Client: What is the target, and where is the site?

Consultant: It is a bacterial TIGR00725 family protein, possibly a single domain of it. The site centers on a loop rich in acidic residues and a neighboring helix.

Client: Here is the target: MALKAGFIFLSPEADPKVDRSTIKTESINIVTIGVADYKMACEVAKELLDQDIKAIELCGGFGNEGVSLVTKAIKGKVPIGVVRFDIHPGLENRSGDIVFNKEAIK

And the starting antibody Fv: VH: EVQLVESGGGLVKPGGSLRLSCAASGFTSDHYIMHWVRQAPGKGLEWVSSIYSTYGSIYYADSVKGRFTISRDNSGNSLFLQMNSLRVEDTAVYYCARKDLPRADDTSRPLPFNWGQGTLVTVSS VL: QSVLTQTPSASGTPGQRVTISCSGSRSSIGYAGIYWFQQFPGAAPQLLIYRNNRRASGVPARFSGSKSDTSASLAISGLRSEDEAHYYCAAWIMASQSFVFGGGTKVTVL

Here is the predicted structure of the unmutated complex.
Amino acid sequence: MALKAGFIFLSPEADPKVDRSTIKTESINIVTIGVADYKMACEVAKELLDQDIKAIELCGGFGNEGVSLVTKAIKGKVPIGVVRFDIHPGLENRSGDIVFNKEAIK
Amino acid sequence: EVQLVESGGGLVKPGGSLRLSCAASGFTSDHYIMHWVRQAPGKGLEWVSSIYSTYGSIYYADSVKGRFTISRDNSGNSLFLQMNSLRVEDTAVYYCARKDLPRADDTSRPLPFNWGQGTLVTVSS
Amino acid sequence: QSVLTQTPSASGTPGQRVTISCSGSRSSIGYAGIYWFQQFPGAAPQLLIYRNNRRASGVPARFSGSKSDTSASLAISGLRSEDEAHYYCAAWIMASQSFVFGGGTKVTVL
Repeated sequence: MALKAGFIFLSPEADPKVDRSTIKTESINIVTIGVADYKMACEVAKELLDQDIKAIELCGGFGNEGVSLVTKAIKGKVPIGVVRFDIHPGLENRSGDIVFNKEAIK
Repeated sequence: EVQLVESGGGLVKPGGSLRLSCAASGFTSDHYIMHWVRQAPGKGLEWVSSIYSTYGSIYYADSVKGRFTISRDNSGNSLFLQMNSLRVEDTAVYYCARKDLPRADDTSRPLPFNWGQGTLVTVSS
Repeated sequence: QSVLTQTPSASGTPGQRVTISCSGSRSSIGYAGIYWFQQFPGAAPQLLIYRNNRRASGVPARFSGSKSDTSASLAISGLRSEDEAHYYCAAWIMASQSFVFGGGTKVTVL
């Protein structure tokens, strides 16, 4: 049985009923779905839960409020992952490894 | 043939109310975004409000928030704009517009963004 | 909040190329699919270009769109008298959750 996972991303004018695609591999099936706002993300997350999805990942455009809303909408029933950028705009688009590590990155 | 027809425009005093309608016909997609866009006499286009077919997400321009309400009927064939507390600066031609989201199966599909002919709203003492 | 700024006018003689610009920011134009609309006097707007450079059905190949991170352009090659109109760029701006139009460019055919 392949693990079923979802990836939800924010995009202008997206409609999650048409802006989606599934990649199926031997061990993982992942559905990628575009949404235009947090309301749509919450509705999509509930849909995925009904389809026996085991994990949901949210793109890096979700703020903490957005993550909280999605988590509450599915009542914490599956893990929520959030994309974290190693290179961060708040660090002048550099990796934290450059900013906070006094030795050179090897 | 796709068509959008606005109605309900007219003359109204400041502080008054008016309800606009837009009848949609000939569209084959159930996935769309509908907009109200206005144009004051001699001026450019100004977005007013949008509603998404999917889950009914609704958005307003800051200039109309709290005064205007966008809605649609259960069939999705009619779009409405309830305009309250009207001001002189709300005077404009109001257009209904519709972006159809793509279907991958037909090269003869209608234009992905269609406009109605507009209805004039005049707010004057 | 992001604003789309258009040059107010452009002109050319029949057969010339006219380019209309639409300026914004990375947070506006950079993350958006740009529309171009044509509006004749007394008429409703009509779609010319969507998704930055895709022509709507029935739009002649002499109309073309392009985009960089902070600006978009509409080019009209082989200018014709029927191209005299106002042209508006527009986009849904994610950061402000709003649909925004540029101020419009009047194209005059001399």

How do they meet?

Consultant: Numbering runs sequentially along each chain. VH Lys99 forms a salt bridge with target Glu13, while the VH CDR-H2 loop reaches Asp15, Asp37 and Met40. All structures here are modeled, so every binding effect is a prediction.

Client: How would a candidate with VH Y52R and VL W92Y fare?

Consultant: Likely far worse than the start. VH Tyr52 lies against target Glu13, Ala36 and Met40, and VL Trp92 against Pro12 and Glu13. Losing either ring could spoil that fit, but no reliable pose emerges to show which matters.

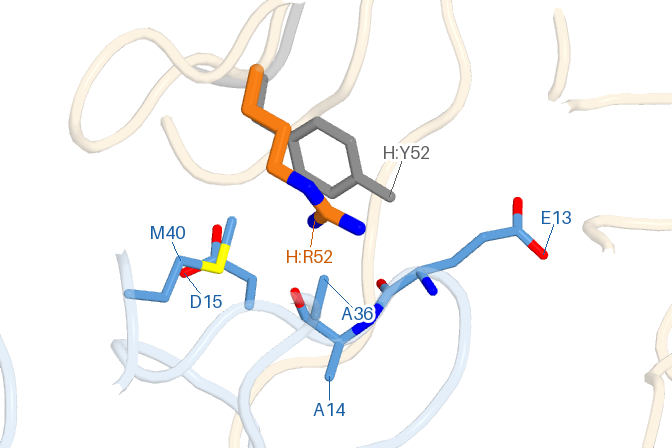
VH Y52R overlaid on the earlier pose near Glu13, Ala36 and Met40, with the old side chain gray, the new orange and target residues blue. These views use one predicted model apiece and draw its polar contacts as dashes; the discussion ignores those that don't recur across predictions.

Client: Does a variant with VH S53N, T54Q and Y59V hold on more tightly?

Consultant: Seemingly not; its predicted grip loosens sharply. VH Thr54 and Tyr59 hydrogen-bond to target Asp15 and Asp37 respectively, while Ser53 only grazes Asp15. The variant's placement is uncertain, but losing hydroxyls that suit carboxylates may hurt.

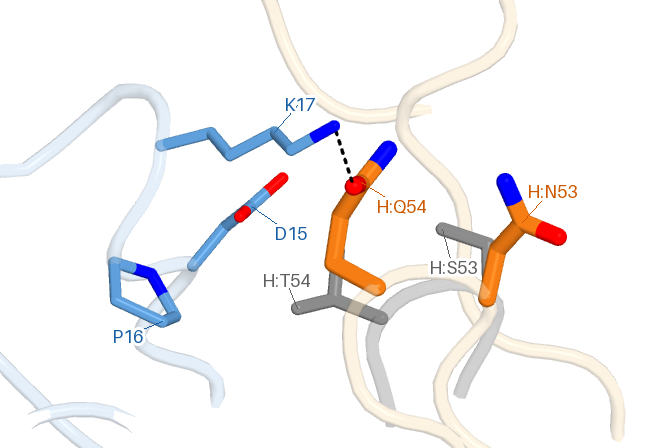
VH T54Q and S53N beside target Asp15, Pro16 and Lys17.

Client: Is the interaction likely to be reinforced by VH L101S and VL Y31F?

Consultant: Yes, likely reinforced, making this the current lead. VH Ser101 touches target Asp15 as leucine did, and VL Phe31 still brushes Pro12. A small polar residue may suit the acid better, though VH His31 loses its hydrogen bond to Asp15 and neither edit is isolated.

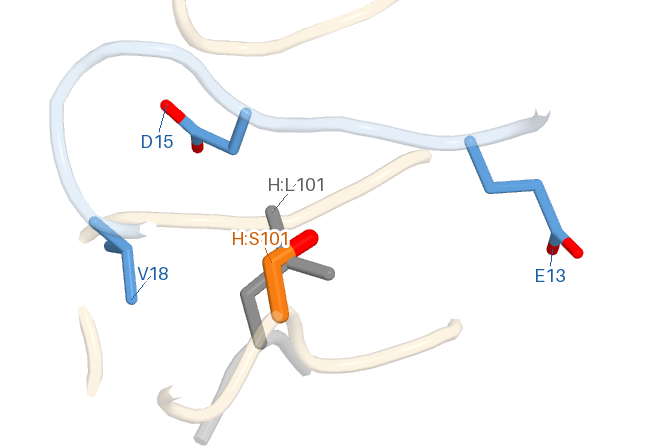
VH L101S with target Glu13, Asp15 and Val18.

Client: Would it bind better or worse after VH H31F and S57K?

Consultant: Much worse, the prediction suggests. VH His31 rests on target Asp15, Lys17 and Val18, and Ser57 hydrogen-bonds to Asp37. Lysine may be too long for that spot despite its complementary charge, though no dependable pose supports this.

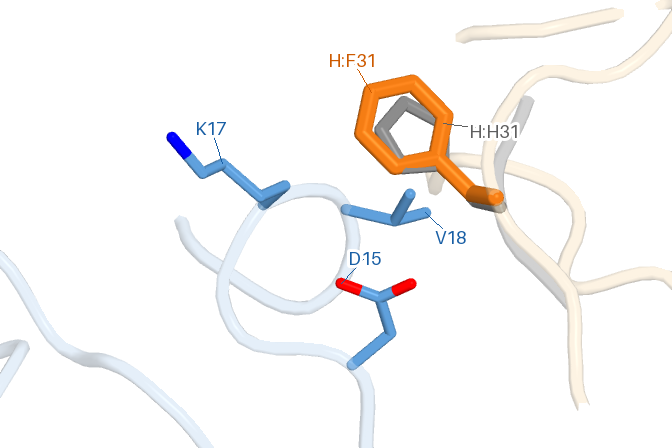
VH H31F overlaid on the earlier pose beside target Asp15, Lys17 and Val18.

Client: Is the current lead improved by VH Y55L and A104I?

Consultant: It appears not; predicted binding worsens greatly. VH Leu55 keeps tyrosine's contacts with target Lys39, Met40 and Glu43, but loses Pro16 and a hydrogen bond to Glu47. VH position 104 makes no lasting contact either way, so I suspect the missing ring and hydroxyl.

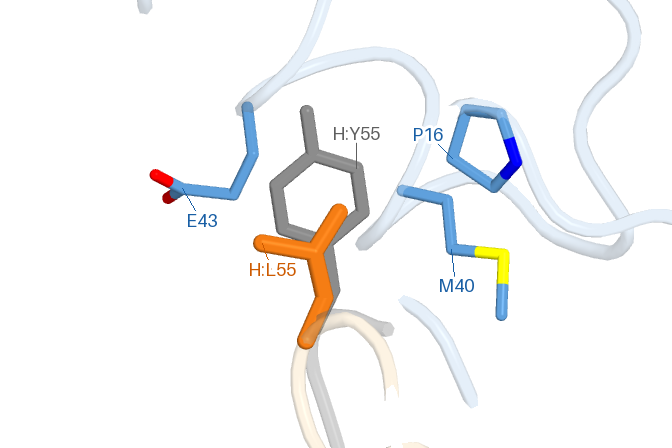
VH Y55L near target Pro16, Met40 and Glu43, with the old binder overlaid on the new pose.

Client: What is the expected outcome of VH P102I and VL G33N?

Consultant: Probably improved binding, so this becomes the current lead. Both stay peripheral: VH Ile102 skims target Val18 and now Asp19, and VL Asn33 skims Glu13. However, VH Arg103 gains a hydrogen bond to the target's Arg20 backbone, perhaps because removing proline lets the loop adjust.

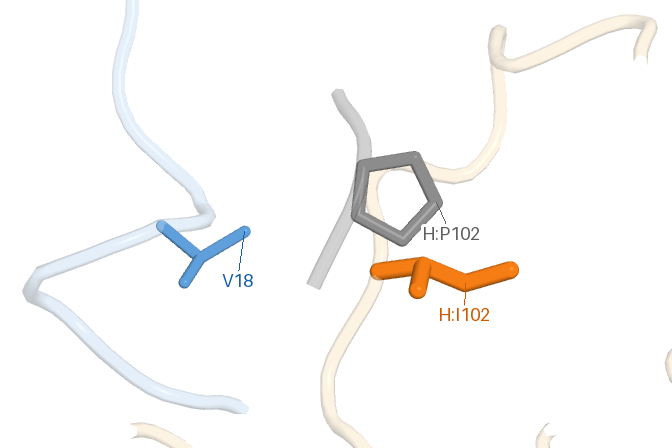
VH P102I beside target Val18.

Client: How would VH S101T with R103I compare?

Consultant: Likely worse than the current lead. VH Thr101 adds a hydrogen bond to target Asp15, but Ile103 only grazes Asp19, whereas arginine bonded to the Val18 and Arg20 backbones. Isoleucine's side chain cannot donate hydrogen bonds, and that loss plausibly outweighs the gain.

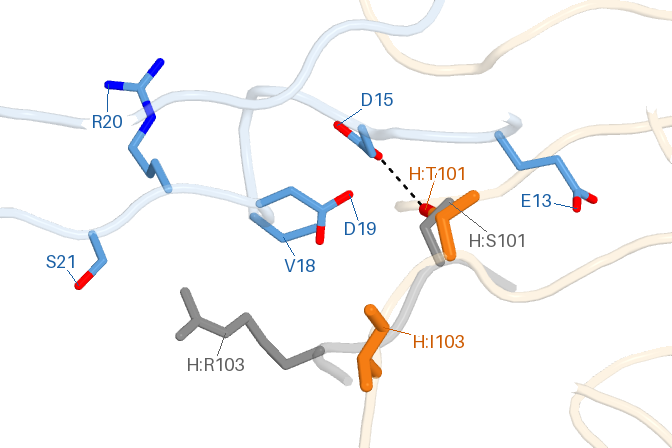
VH S101T and R103I with target Asp15, Val18, Asp19 and Arg20.

Client: Do VH S53M and S101Y tighten the hold?

Consultant: Seemingly not; the modeled grip loosens. VH Met53 loses serine's faint touch on target Asp15. VH Tyr101 trades Asp15 for Val18 and a hydrogen bond to Asp19, while Arg103 loses its Arg20 bond and its packing against Val18. The bulky ring may be displacing that arginine.

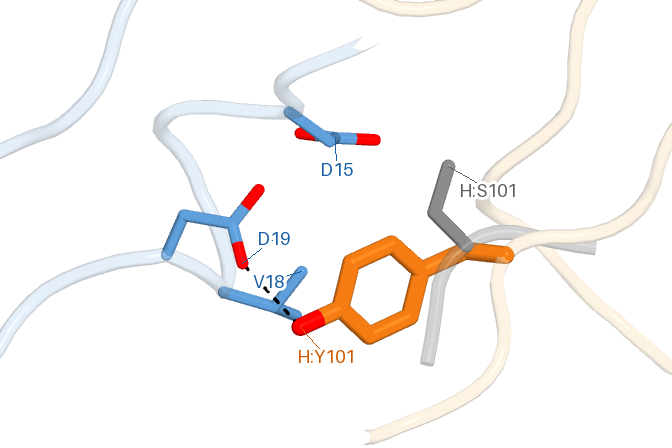
VH S101Y with target Asp15, Val18 and Asp19.

Client: Might VH Y52S, Y55W and G56M reinforce the interaction?

Consultant: No, it is likely badly undermined. Both VH tyrosines flank target Met40, and Gly56 sits just off Lys39. Shrinking one residue while enlarging two could ruin the fit, but the variant cannot be placed with confidence.

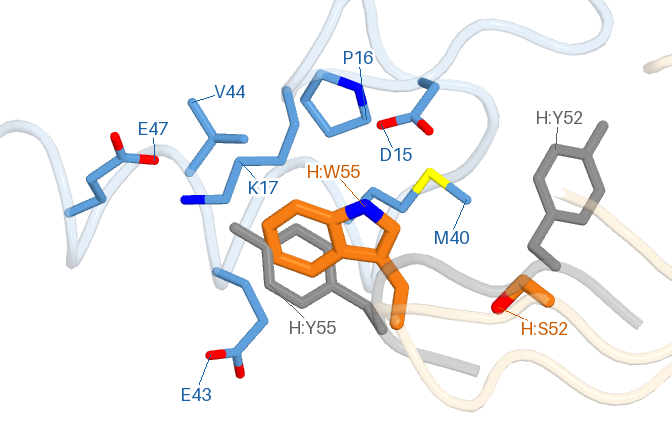
VH Y55W and Y52S near target Pro16, Met40 and Glu43.

Client: Better or worse after VH Y52F and I58T?

Consultant: Neither, binding should be similar, so the current lead stays. VH Phe52 preserves the contacts with target Glu13, Ala36 and Met40, suggesting the ring matters more than the hydroxyl. VH Thr58 gives up only marginal contact with target Glu103 and Ala104.

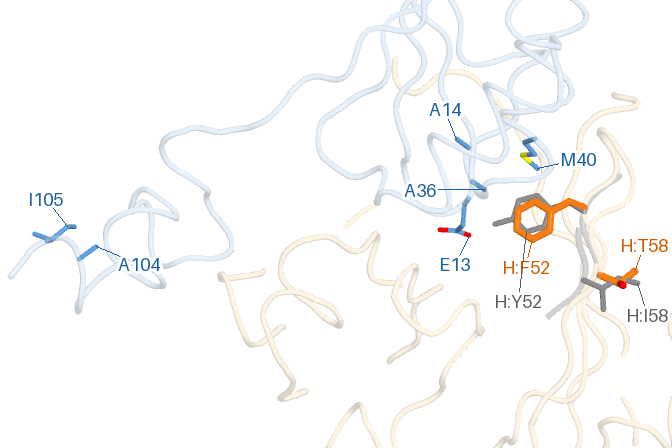
VH Y52F and I58T with target Glu13, Ala36, Met40 and Ala104.

Client: Do VH Y52E and VL S27K improve the binder?

Consultant: It appears not; computed binding falls steeply, with no trustworthy pose. VH Glu52 would replace the ring with a negative charge near target Glu13, inviting repulsion. The VL edit also removes the serine that hydrogen-bonds to target Glu92.

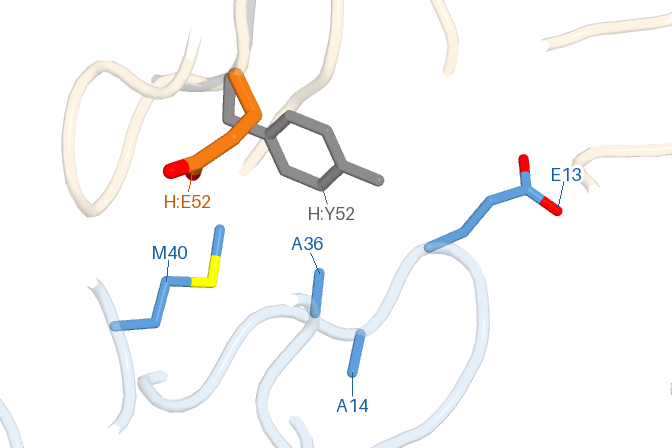
VH Y52E overlaid on the earlier pose near target Glu13, Ala36 and Met40.

Client: What should I expect from VH Y55A and S57R?

Consultant: Probably greatly diminished binding. Alanine cannot span target Pro16, Met40 and Glu43 as VH Tyr55 does, and arginine may crowd Asp37, the partner of VH Ser57. Without a settled pose, both remain inferences.

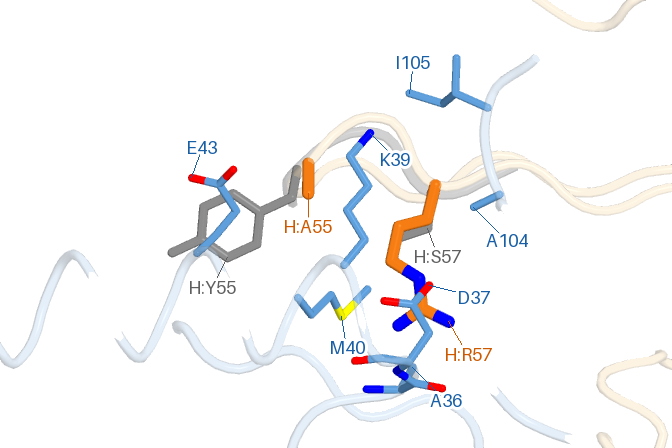
VH Y55A and S57R overlaid on the earlier pose near target Asp37, Met40 and Glu43.

Client: How would VH T54H and I58V with VL S27K fare?

Consultant: Likely on par with the current lead, which stays. VH His54 keeps target Lys17 but loses Pro16 and the Asp15 bond, while Val58 loses its faint contacts. VL Lys27 touches target Glu92 without serine's hydrogen bond. New bonds from VH Tyr52 to the Glu13 backbone and Tyr55 to Lys17 may compensate. Tolerance of S27K here points toward Y52E in the earlier pairing.

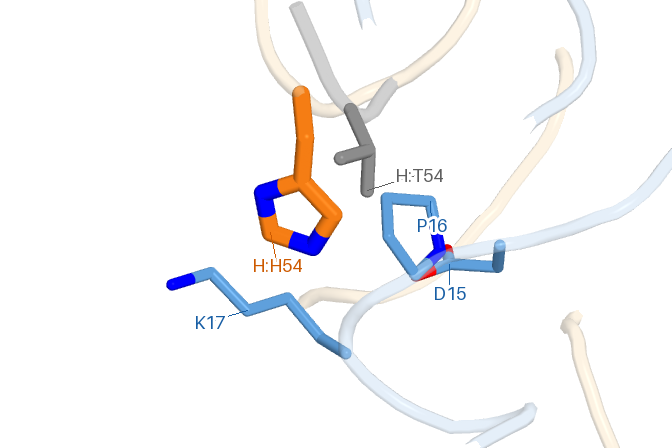
VH T54H beside target Asp15, Pro16 and Lys17.

Client: Does a candidate with VH P110T and P112R plus VL Q97N grip more tightly?

Consultant: Seemingly yes, by prediction, and it becomes the current lead. Neither VH position makes steady target contact, before or after. VL Asn97 keeps glutamine's bond to the target's Ala36 backbone but leaves Phe100. VH Tyr52 and Tyr59 gain bonds to the Glu13 and Ala36 backbones respectively, suggesting an indirect adjustment that no single edit can claim.

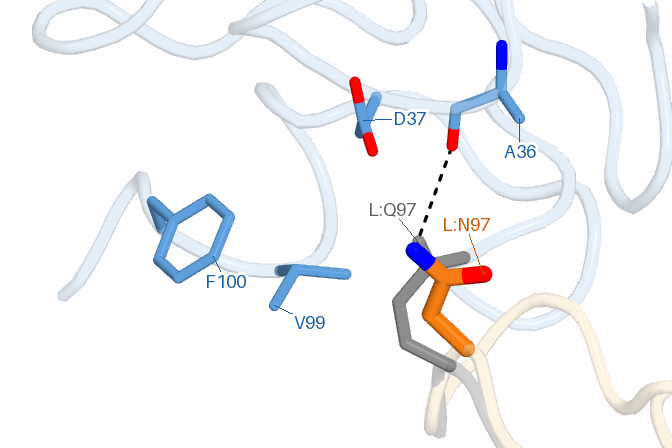
VL Q97N with target Ala36, Asp37 and Phe100.

Client: Would VH Y32Q and VL N97W strengthen the interaction?

Consultant: No, they likely weaken it. VH position 32 still just brushes target Asp15. VL Trp97 leans on Ala36 without asparagine's backbone bond, and VL Phe31 loses target Pro89. An amide probably fits here better than a bulky ring.

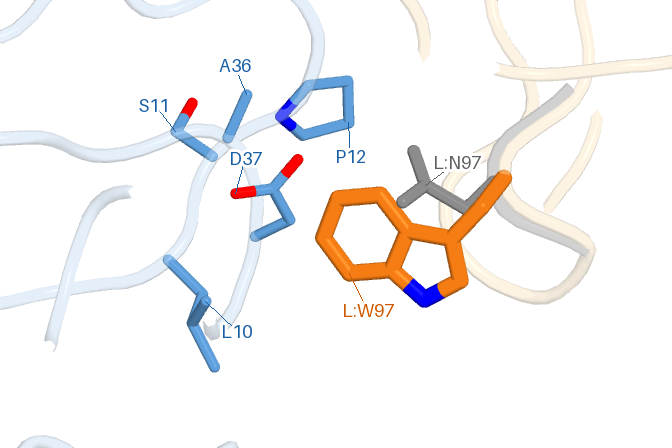
VL N97W with target Pro12, Ala36 and Asp37.

Client: Which design comes out best?

Consultant: The one carrying VH L101S, P102I, P110T and P112R with VL Y31F, G33N and Q97N. It is predicted to bind far better than the start, with a confidently modeled interface: VH: EVQLVESGGGLVKPGGSLRLSCAASGFTSDHYIMHWVRQAPGKGLEWVSSIYSTYGSIYYADSVKGRFTISRDNSGNSLFLQMNSLRVEDTAVYYCARKDSIRADDTSRTLRFNWGQGTLVTVSS VL: QSVLTQTPSASGTPGQRVTISCSGSRSSIGFANIYWFQQFPGAAPQLLIYRNNRRASGVPARFSGSKSDTSASLAISGLRSEDEAHYYCAAWIMASNSFVFGGGTKVTVL

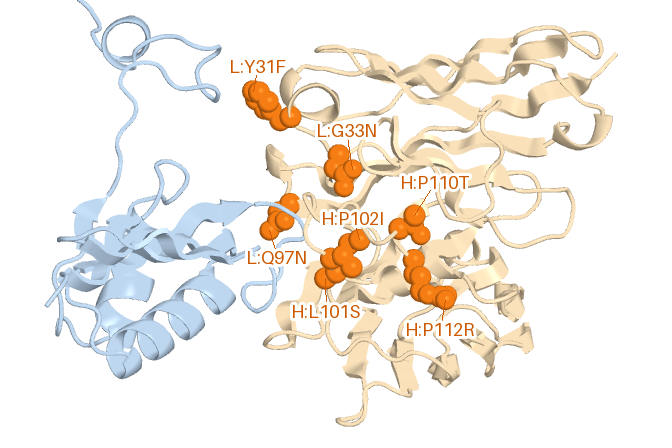
The final complex, target pale blue and binder pale orange, with side chains changed from the start as orange spheres.

Client: So what does this target want?

Consultant: The predictions favor an aromatic ring at VH 52 and tyrosine at VH 55, flanking target Met40. Target Glu13 is held by VH Lys99 and VL Tyr35 and Trp92. Hydroxyls at VH 57 and 59 suit Asp37, as VH Thr54 suits Asp15, though histidine there seems tolerable. Also favored are a small residue at VH 101, with arginine at VH 103 and an amide at VL 97 to bond the target's backbone.

The predictions argue against nonaromatic residues at VH 52 or 55, long basic ones at VH 57, and bulky rings at VH 101 or VL 97. Since the edits come in groups, each preference is an inference.